Biochemist: The target is a virulence factor domain-containing protein from Chloroflexota, possibly just one domain of it: MAEVRILYWKEVPSQVQARDGRNEFSVLLQERFQQGIDSIAMQDGSFGTDQYLDGWQWGDYKKIKGSADDVSKKLAKTIEENYPKNFTQLILKMNKDGTRNPLPGGTDHWIG

The starting binder is a nanobody, numbered sequentially along the chain: EVQLVESGGGLVQAGGSLRLSCVASGILNPDLPTAWYRQPPGNERDWVATIVRSYIFYADSVKGRFTVSRDNAKNTLYLQMNSLEPEDTATYYCWDAGRDIWGQGTLVTVSS

Here is the predicted structure of the unmutated complex.
Amino acid sequence: MAEVRILYWKEVPSQVQARDGRNEFSVLLQERFQQGIDSIAMQDGSFGTDQYLDGWQWGDYKKIKGSADDVSKKLAKTIEENYPKNFTQLILKMNKDGTRNPLPGGTDHWIG
Amino acid sequence: EVQLVESGGGLVQAGGSLRLSCVASGILNPDLPTAWYRQPPGNERDWVATIVRSYIFYADSVKGRFTVSRDNAKNTLYLQMNSLEPEDTATYYCWDAGRDIWGQGTLVTVSS
């Protein structure tokens, strides 16, 4: 059994980490996630302040069958394939509309 | 099991300088934030500075006096502190978002 968690900036996933006994693996998501986080932070007023740093939070560990290596790679790939290409625009629209959930899990329904 | 260890703290006269180091025992991902915080005696922990990719952010109270740099080959984050004031007295900590780890801190005391 591996334990897996996601590093988020507010609701946006950035990295997957998994562990099993002695092994730990981290997979940074594609660059578009980092670029999107920065773009959203510039628009929501948190960029360049302590609020940007406060947005970085780990989600809870979840137990998944498999090795940490396999689980982390599979989850990262699933996120990368399923998370909308235009997520920056979608989140900024939700922010303007007042429907944004800027916490870990707030967009997990996009992952599948 | 990466650990962060701060060093370089000590007693210094107002107007003086100190250079703090934060050494990681393993590789840190520069695409994720690493930060300096400080905790003044009897007060809460305050953000000092953040480095992420090519961006460096400073709290207003230290801007122009403190400089962050990073040596990725040595897994080390530096905090150069110039023009120190008694109000800079605190325990200084580093934190890395990608590994979710804090150092144990290094005490800086600035005397009048």
């Amino acid at each position: 059994m591996a334990e897996v968690r996601i590093l988020y900036w507010k609701e946006v996933p950035s990295q997957v980490q998994a562990r099993d006994g002695r092994n730990e693996f981290s997979v940074l998501l594609q660059e578009r996630f980092q670029q999107g986080i920065d773009s959203i932070a510039m628009q929501d007023g948190s960029f360049g302040t302590d609020q940007y740093l406060d947005g970085w939070q780990w989600g809870d560990y979840k137990k998944i069958k498999g090795s940490a290596d396999d689980v982390s790679k599979k989850l990262a790939k699933t996120i990368e394939e399923n998370y909308p290409k235009n997520f920056t625009q979608l989140i900024l629209k939700m922010n303007k509309d007042g429907t944004r959930n800027p916490l870990p899990g707030g967009t997990d329904h996009w992952i599948g | 099991e990466v650990q962060l260890v701060e060093s370089g703290g000590g007693l210094v006269q107002a107007g003086g300088s100190l250079r703090l180091s934060c050494v990681a025992s393993g590789i840190l991902n520069p695409d994720l934030p690493t930060a300096w915080y400080r905790q003044p005696p009897g007060n809460e922990r305050d953000w000092v500075a953040t480095i992420v990719r090519s961006y460096i952010f400073y709290a207003d109270s230290v801007k122009g006096r403190f400089t962050v740099s990073r040596d990725n080959a040595k897994n080390t984050l530096y905090l150069q502190m110039n023009s120190l004031e008694p109000e800079d007295t605190a325990t200084y900590y580093c934190w890395d978002a990608g590994r979710d780890i804090w150092g144990q801190g290094t005490l800086v005391t600035v005397s009048s």

How does it sit?

Structural biologist: Its CDR1 lies against target L7, Q15, L28, L53 and W56. CDR2 covers target F47, G48 and Y52 and forms a salt bridge to D38. CDR3 reaches target R5, Q15, L53 and W58, while framework Y37 and W47 rest on target L53. Every structure here is a model, and every statement about binding is a prediction rather than a measurement.

Biochemist: The first round is Y55R, in CDR2, where the tyrosine rests on target F47.

Structural biologist: Computed binding goes down sharply, and no reliable pose emerges. A flexible, charged arginine is probably a poor substitute for ring-against-ring packing.

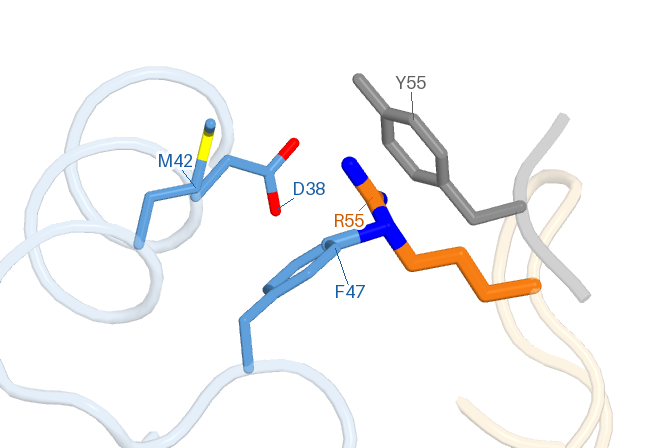
Y55R near target D38, M42 and F47, with the old side chain gray, the new one orange and target residues blue. In every panel, a dashed line is a polar contact in that particular model; only those that persist from model to model count as bonds in the text.

Biochemist: What about L32Y/A97R? Binder L32 touches target L7, Q15, L28 and W56, and A97 makes a backbone hydrogen bond to target W58.

Structural biologist: There is a large drop in computed binding, with no dependable placement. Both edits add bulk and polarity at a greasy surface, so either could be responsible.

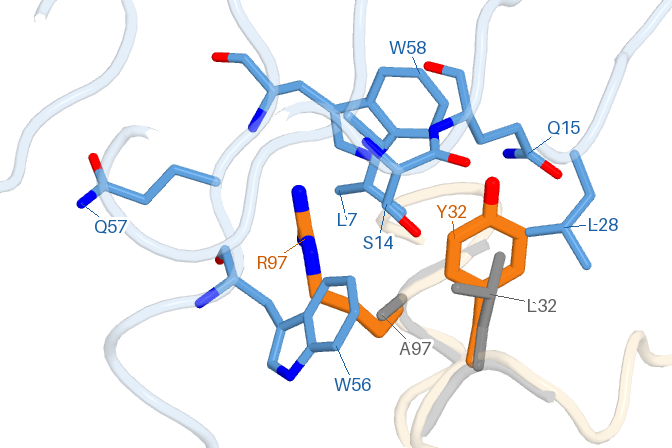
L32Y/A97R, laid onto the earlier pose, with target L7, S14, Q15, L28, W56, Q57 and W58.

Biochemist: Next is D31L/D100V. In CDR1, D31 touches target L28. In CDR3, D100 forms a salt bridge with target R5 and lies against W58.

Structural biologist: Computed binding goes up greatly, and this becomes the incumbent. L31 meets target E31, and V100 keeps W58 without the salt bridge. Binder L32 trades target L7 and Q15 for Q34, P33 gains target Y52 as F57 loses it, and V52 reaches target F47. Removing an acid near target E31 may ease repulsion, and valine may suit the tryptophan ring, but neither edit can be credited alone.

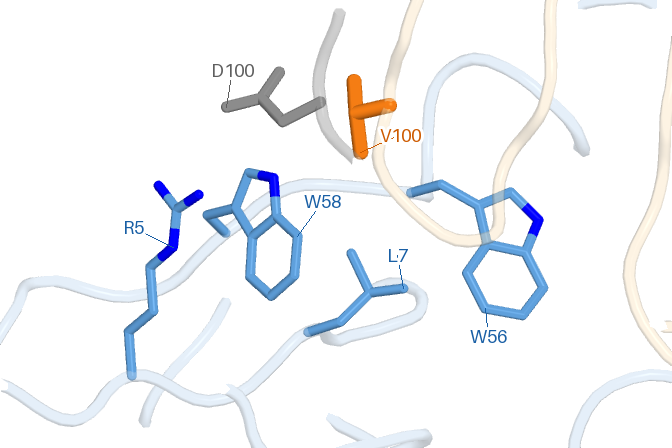
D100V with target R5, L7, W56 and W58.

Biochemist: Then R53Y, at the CDR2 arginine that pairs with target D38?

Structural biologist: Down goes computed binding, a long way, and the pose becomes uncertain. Tyrosine cannot supply the positive charge, which suggests this salt bridge helps anchor the loop.

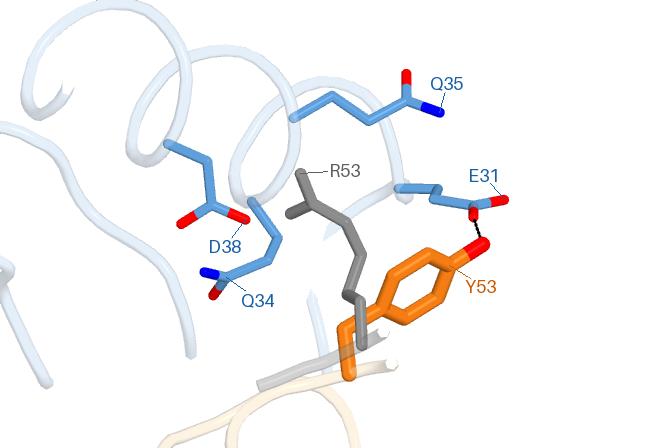
R53Y with target E31, Q34, Q35 and D38.

Biochemist: In the incumbent, CDR3's A97 sits against target W56. What does A97L do?

Structural biologist: It sends computed binding steeply down, leaving no trustworthy pose. Leucine is nonpolar too, so the likely trouble is lack of room.

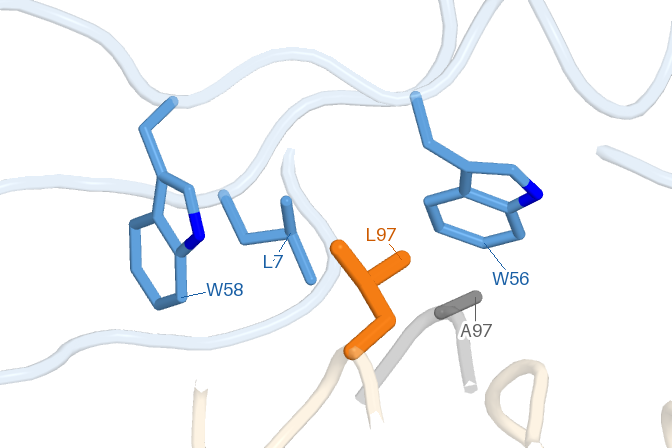
A97L with target L7, W56 and W58.

Biochemist: Take P33T/F57M. Binder P33 contacts target Y52, L53 and W56, while F57 covers target F47 and G48.

Structural biologist: Computed binding goes far down, and the model cannot settle on a placement. Losing proline may loosen CDR1, and methionine lacks a flat face, but the two effects cannot be separated.

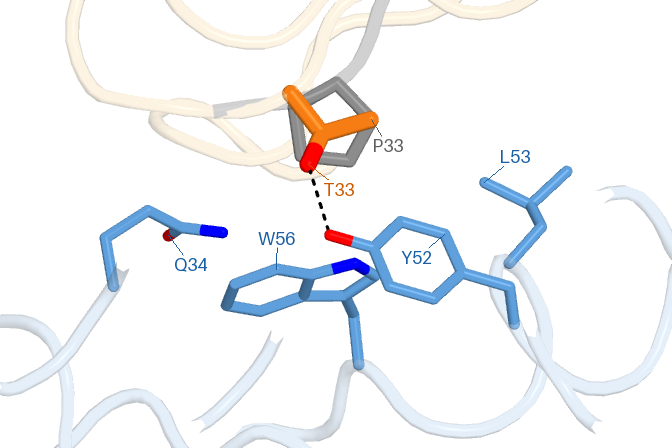
P33T with target Q34, Y52, L53 and W56.

Biochemist: And P33R/W95P? Like that proline, CDR3's W95 leans on target L53 and W56.

Structural biologist: Computed binding falls heavily, without a credible pose. Arginine brings charge to a hydrophobic patch, while proline removes a large ring and may distort the strand leading into CDR3. Either might be enough.

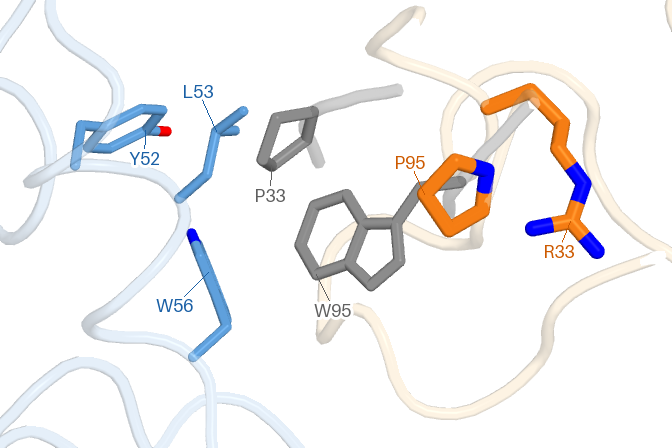
P33R/W95P, laid onto the earlier pose, with target Y52, L53 and W56.

Biochemist: Now L32F alone, where the leucine touches target L28, Q34 and W56.

Structural biologist: Computed binding holds about level, so the incumbent stays. Phenylalanine keeps target L28 and W56 and exchanges Q34 for L7 and S14. The site apparently accepts a larger nonpolar group without rewarding it.

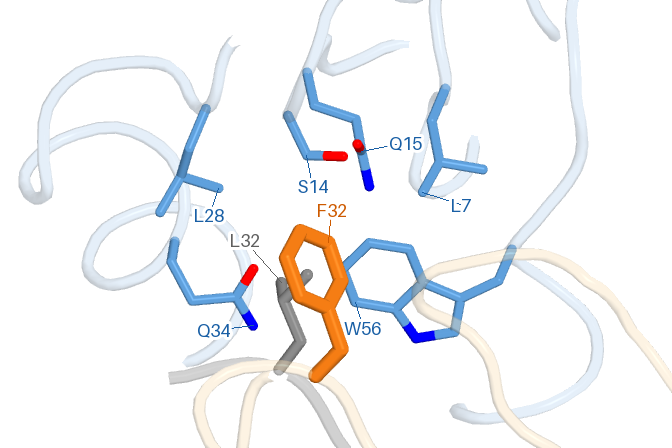
L32F with target L7, S14, Q15, L28, Q34 and W56.

Biochemist: What happens with N29T/Y55Q? In CDR1, N29 only grazes target L28, and Y55 now lies on target M42 and F47.

Structural biologist: Computed binding goes down a great deal, and no firm pose is found. Polar glutamine seems ill suited to those nonpolar partners, though the threonine may contribute.

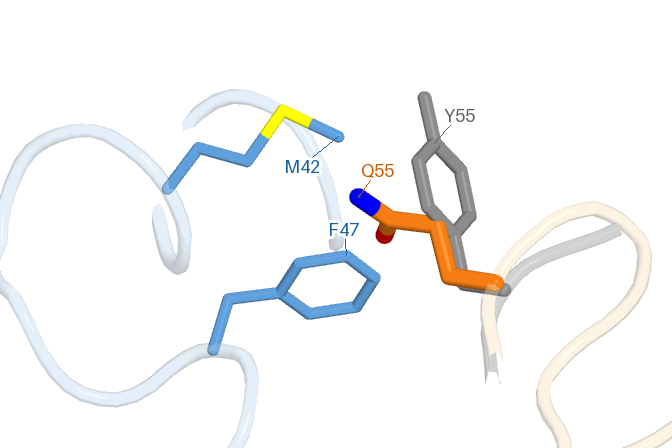
Y55Q, laid onto the earlier pose, with target M42 and F47.

Biochemist: How does Y55M fare against the same pair?

Structural biologist: Computed binding goes down, though less severely. Methionine still touches target F47 but loses M42. Nonpolar character may preserve the pose, while the broad ring seems needed to span both.

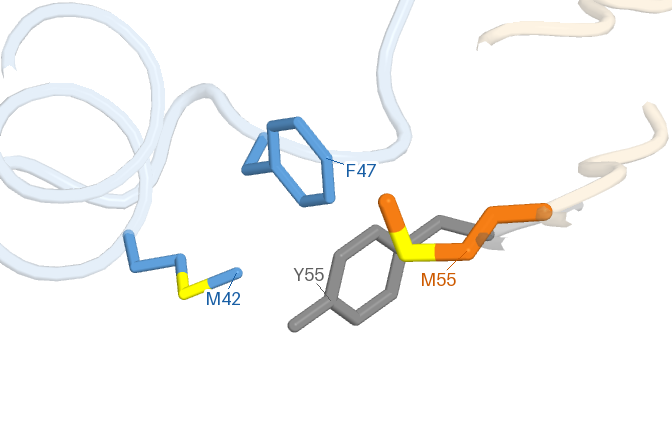
Y55M with target M42 and F47.

Biochemist: Back to the asparagine that brushes target L28, with N29R.

Structural biologist: The result is a large fall in computed binding. Arginine does lie against target L28, while binder L32 loses target Q34. Those small shifts do not explain so big a drop.

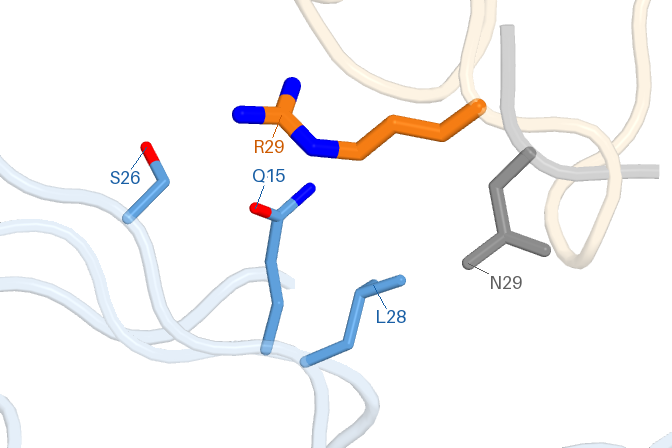
N29R with target Q15, S26 and L28.

Biochemist: F57K changes the CDR2 ring lying over target F47 and G48.

Structural biologist: Computed binding drops steeply, with no convincing pose. Glycine leaves the target backbone exposed, which plausibly suits a flat ring better than a charged chain.

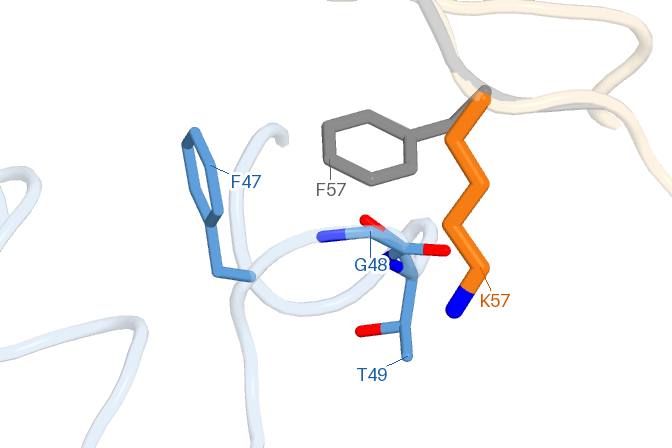
F57K, laid onto the earlier pose, with target F47, G48 and T49.

Biochemist: Consider T50K/R99G. CDR2's T50 lightly touches target L53, and CDR3's R99 hydrogen-bonds to target W58 through the backbone.

Structural biologist: Together they take computed binding far down, and the placement is unresolved. Lysine may crowd target L53, or glycine may make CDR3 too flexible.

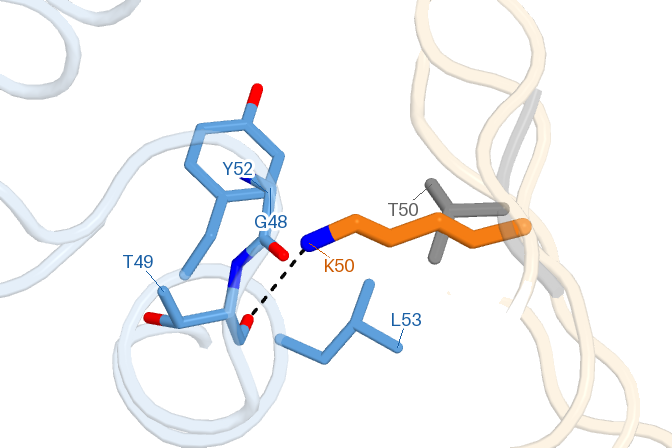
T50K with target G48, T49, Y52 and L53.

Biochemist: What of G98R/V100I? Binder G98 has a backbone hydrogen bond to target Q15, and V100 rests on target W58.

Structural biologist: Computed binding goes down sharply. Yet R98 keeps the bond, I100 spreads over target L7, W56, Q57 and W58, and binder R99 gains a salt bridge to target E24 and a hydrogen bond to S26. Framework W47 loses target L53. The contacts hardly explain the outcome, and a wider footprint is no guarantee of a better predicted fit.

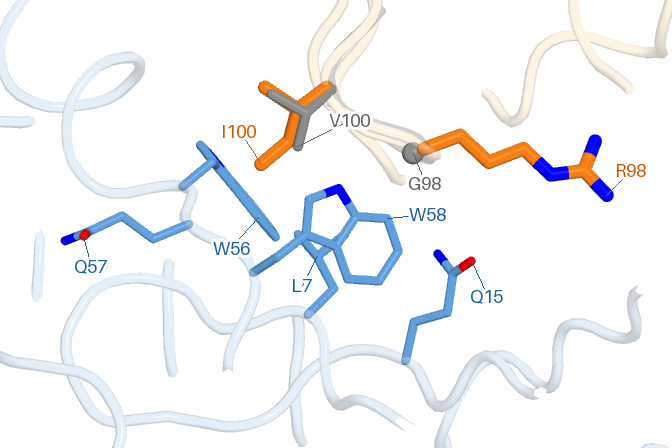
G98R/V100I with target L7, Q15, W56, Q57 and W58.

Biochemist: R53Y/G98R alters the partners of target D38 and Q15 together.

Structural biologist: Again computed binding is far down, this time without a reliable pose. R53Y does that by itself, so this says little about position 98.

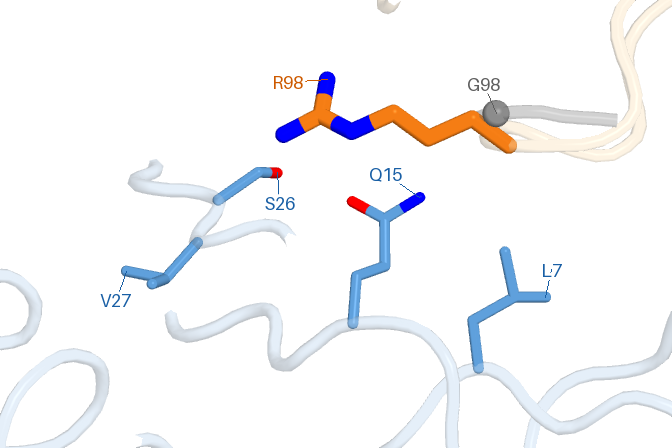
G98R, laid onto the earlier pose, with target L7, Q15, S26 and V27.

Biochemist: Then Y55S/R99V, at the ring on target M42 and F47 and the backbone link to target W58?

Structural biologist: Computed binding sinks a long way, and the pose is in doubt. Serine is probably too small to cover that patch, in keeping with the other edits at 55. The valine's share is unknown.

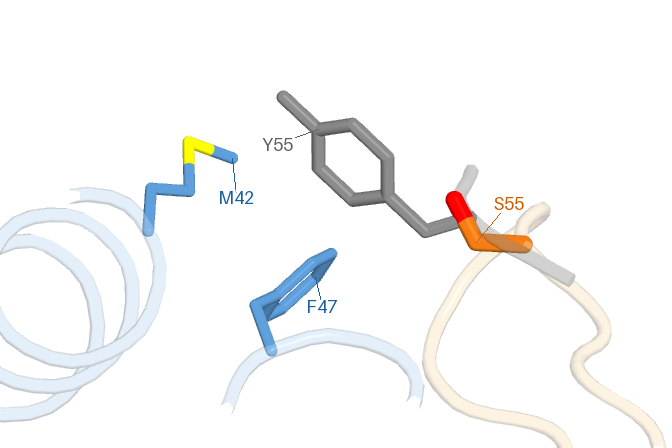
Y55S with target M42 and F47.

Biochemist: What does G98R do alone, at the glycine bonded to target Q15?

Structural biologist: It is enough to push computed binding far down, with no secure pose. Every variant carrying it fares badly, so the loop may need glycine's small size or backbone freedom.

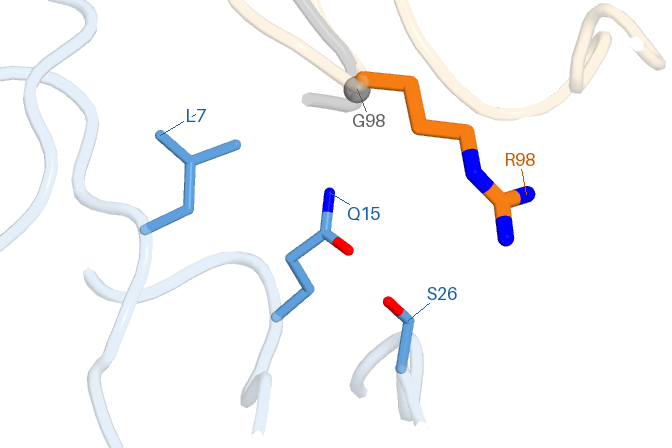
G98R with target L7, Q15 and S26.

Biochemist: And R99Y, where the arginine's backbone bonds to target W58?

Structural biologist: Computed binding goes up, making this the new incumbent. Y99 keeps the backbone bond, and binder L32 loses target Q34. No new contact explains the gain, though tyrosine might steady the loop or remove an unhelpful charge.

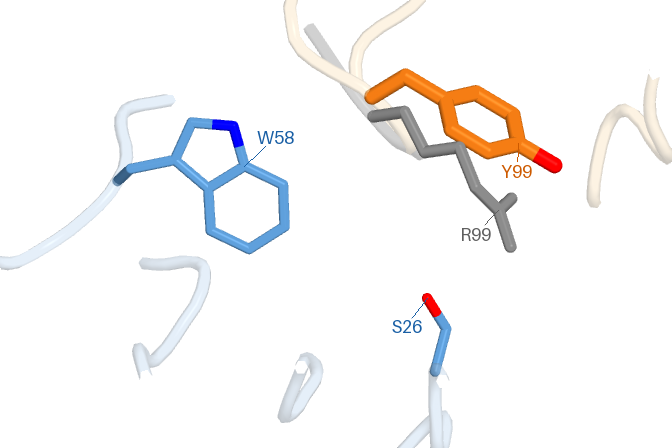
R99Y with target S26 and W58.

Biochemist: Next, V52F/F57V. Both CDR2 residues touch target F47, and F57 also covers target G48.

Structural biologist: Computed binding goes down heavily, with no believable pose. Swapping the large and small side chains preserves composition, so their placement probably matters, though either edit could be the cause.

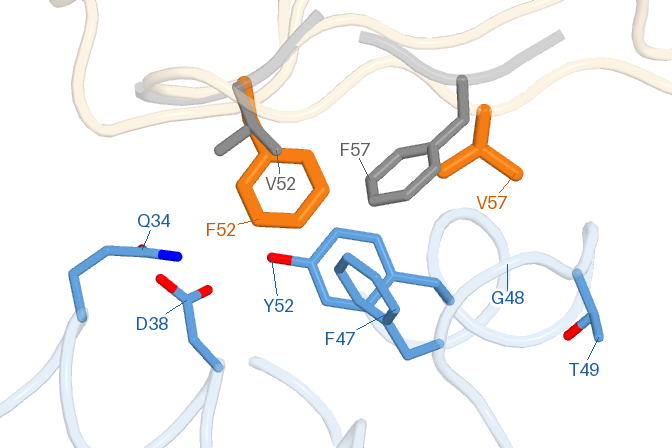
V52F/F57V with target Q34, D38, F47, G48, T49 and Y52.

Biochemist: Which design comes out best overall?

Structural biologist: The one carrying D31L/R99Y/D100V, with computed binding far above the start and a confidently modelled interface: EVQLVESGGGLVQAGGSLRLSCVASGILNPLLPTAWYRQPPGNERDWVATIVRSYIFYADSVKGRFTVSRDNAKNTLYLQMNSLEPEDTATYYCWDAGYVIWGQGTLVTVSS

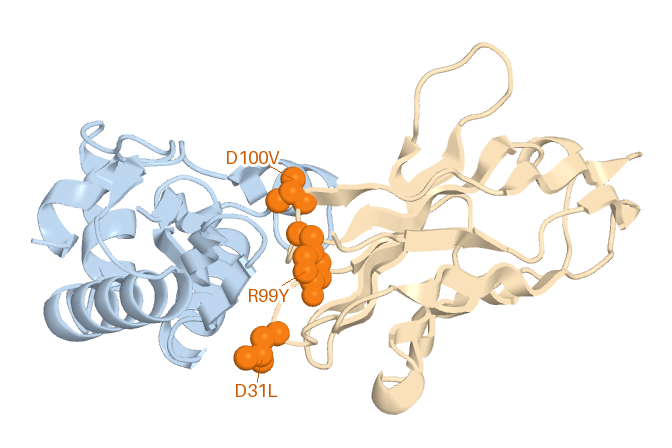
The whole final complex, with the target pale blue, the binder pale orange and the side chains that differ from the start as orange spheres.

Biochemist: So what does this target want from a binder?

Structural biologist: The predictions favor close nonpolar packing held by a few polar anchors. Binder P33 and W95 cover target L53 and W56, with A35 and Y37 also on L53 and a small A97 against W56. Position 32 takes leucine or phenylalanine beside target L28. Around target F47, the models prefer aromatic Y55 and F57, with V52 alongside. Binder R53 supplies the positive charge for target D38, while G98 and Y99 make backbone bonds to target Q15 and W58.

They also favor replacing the aspartates at 31 and 100, as a pair, with leucine beside target L28, E31 and Q34 and valine on W58. They argue against bulk at 97, arginine at 29 or 98, giving up the charge at 53, and trading the rings at 55 or 57 for charged or smaller side chains.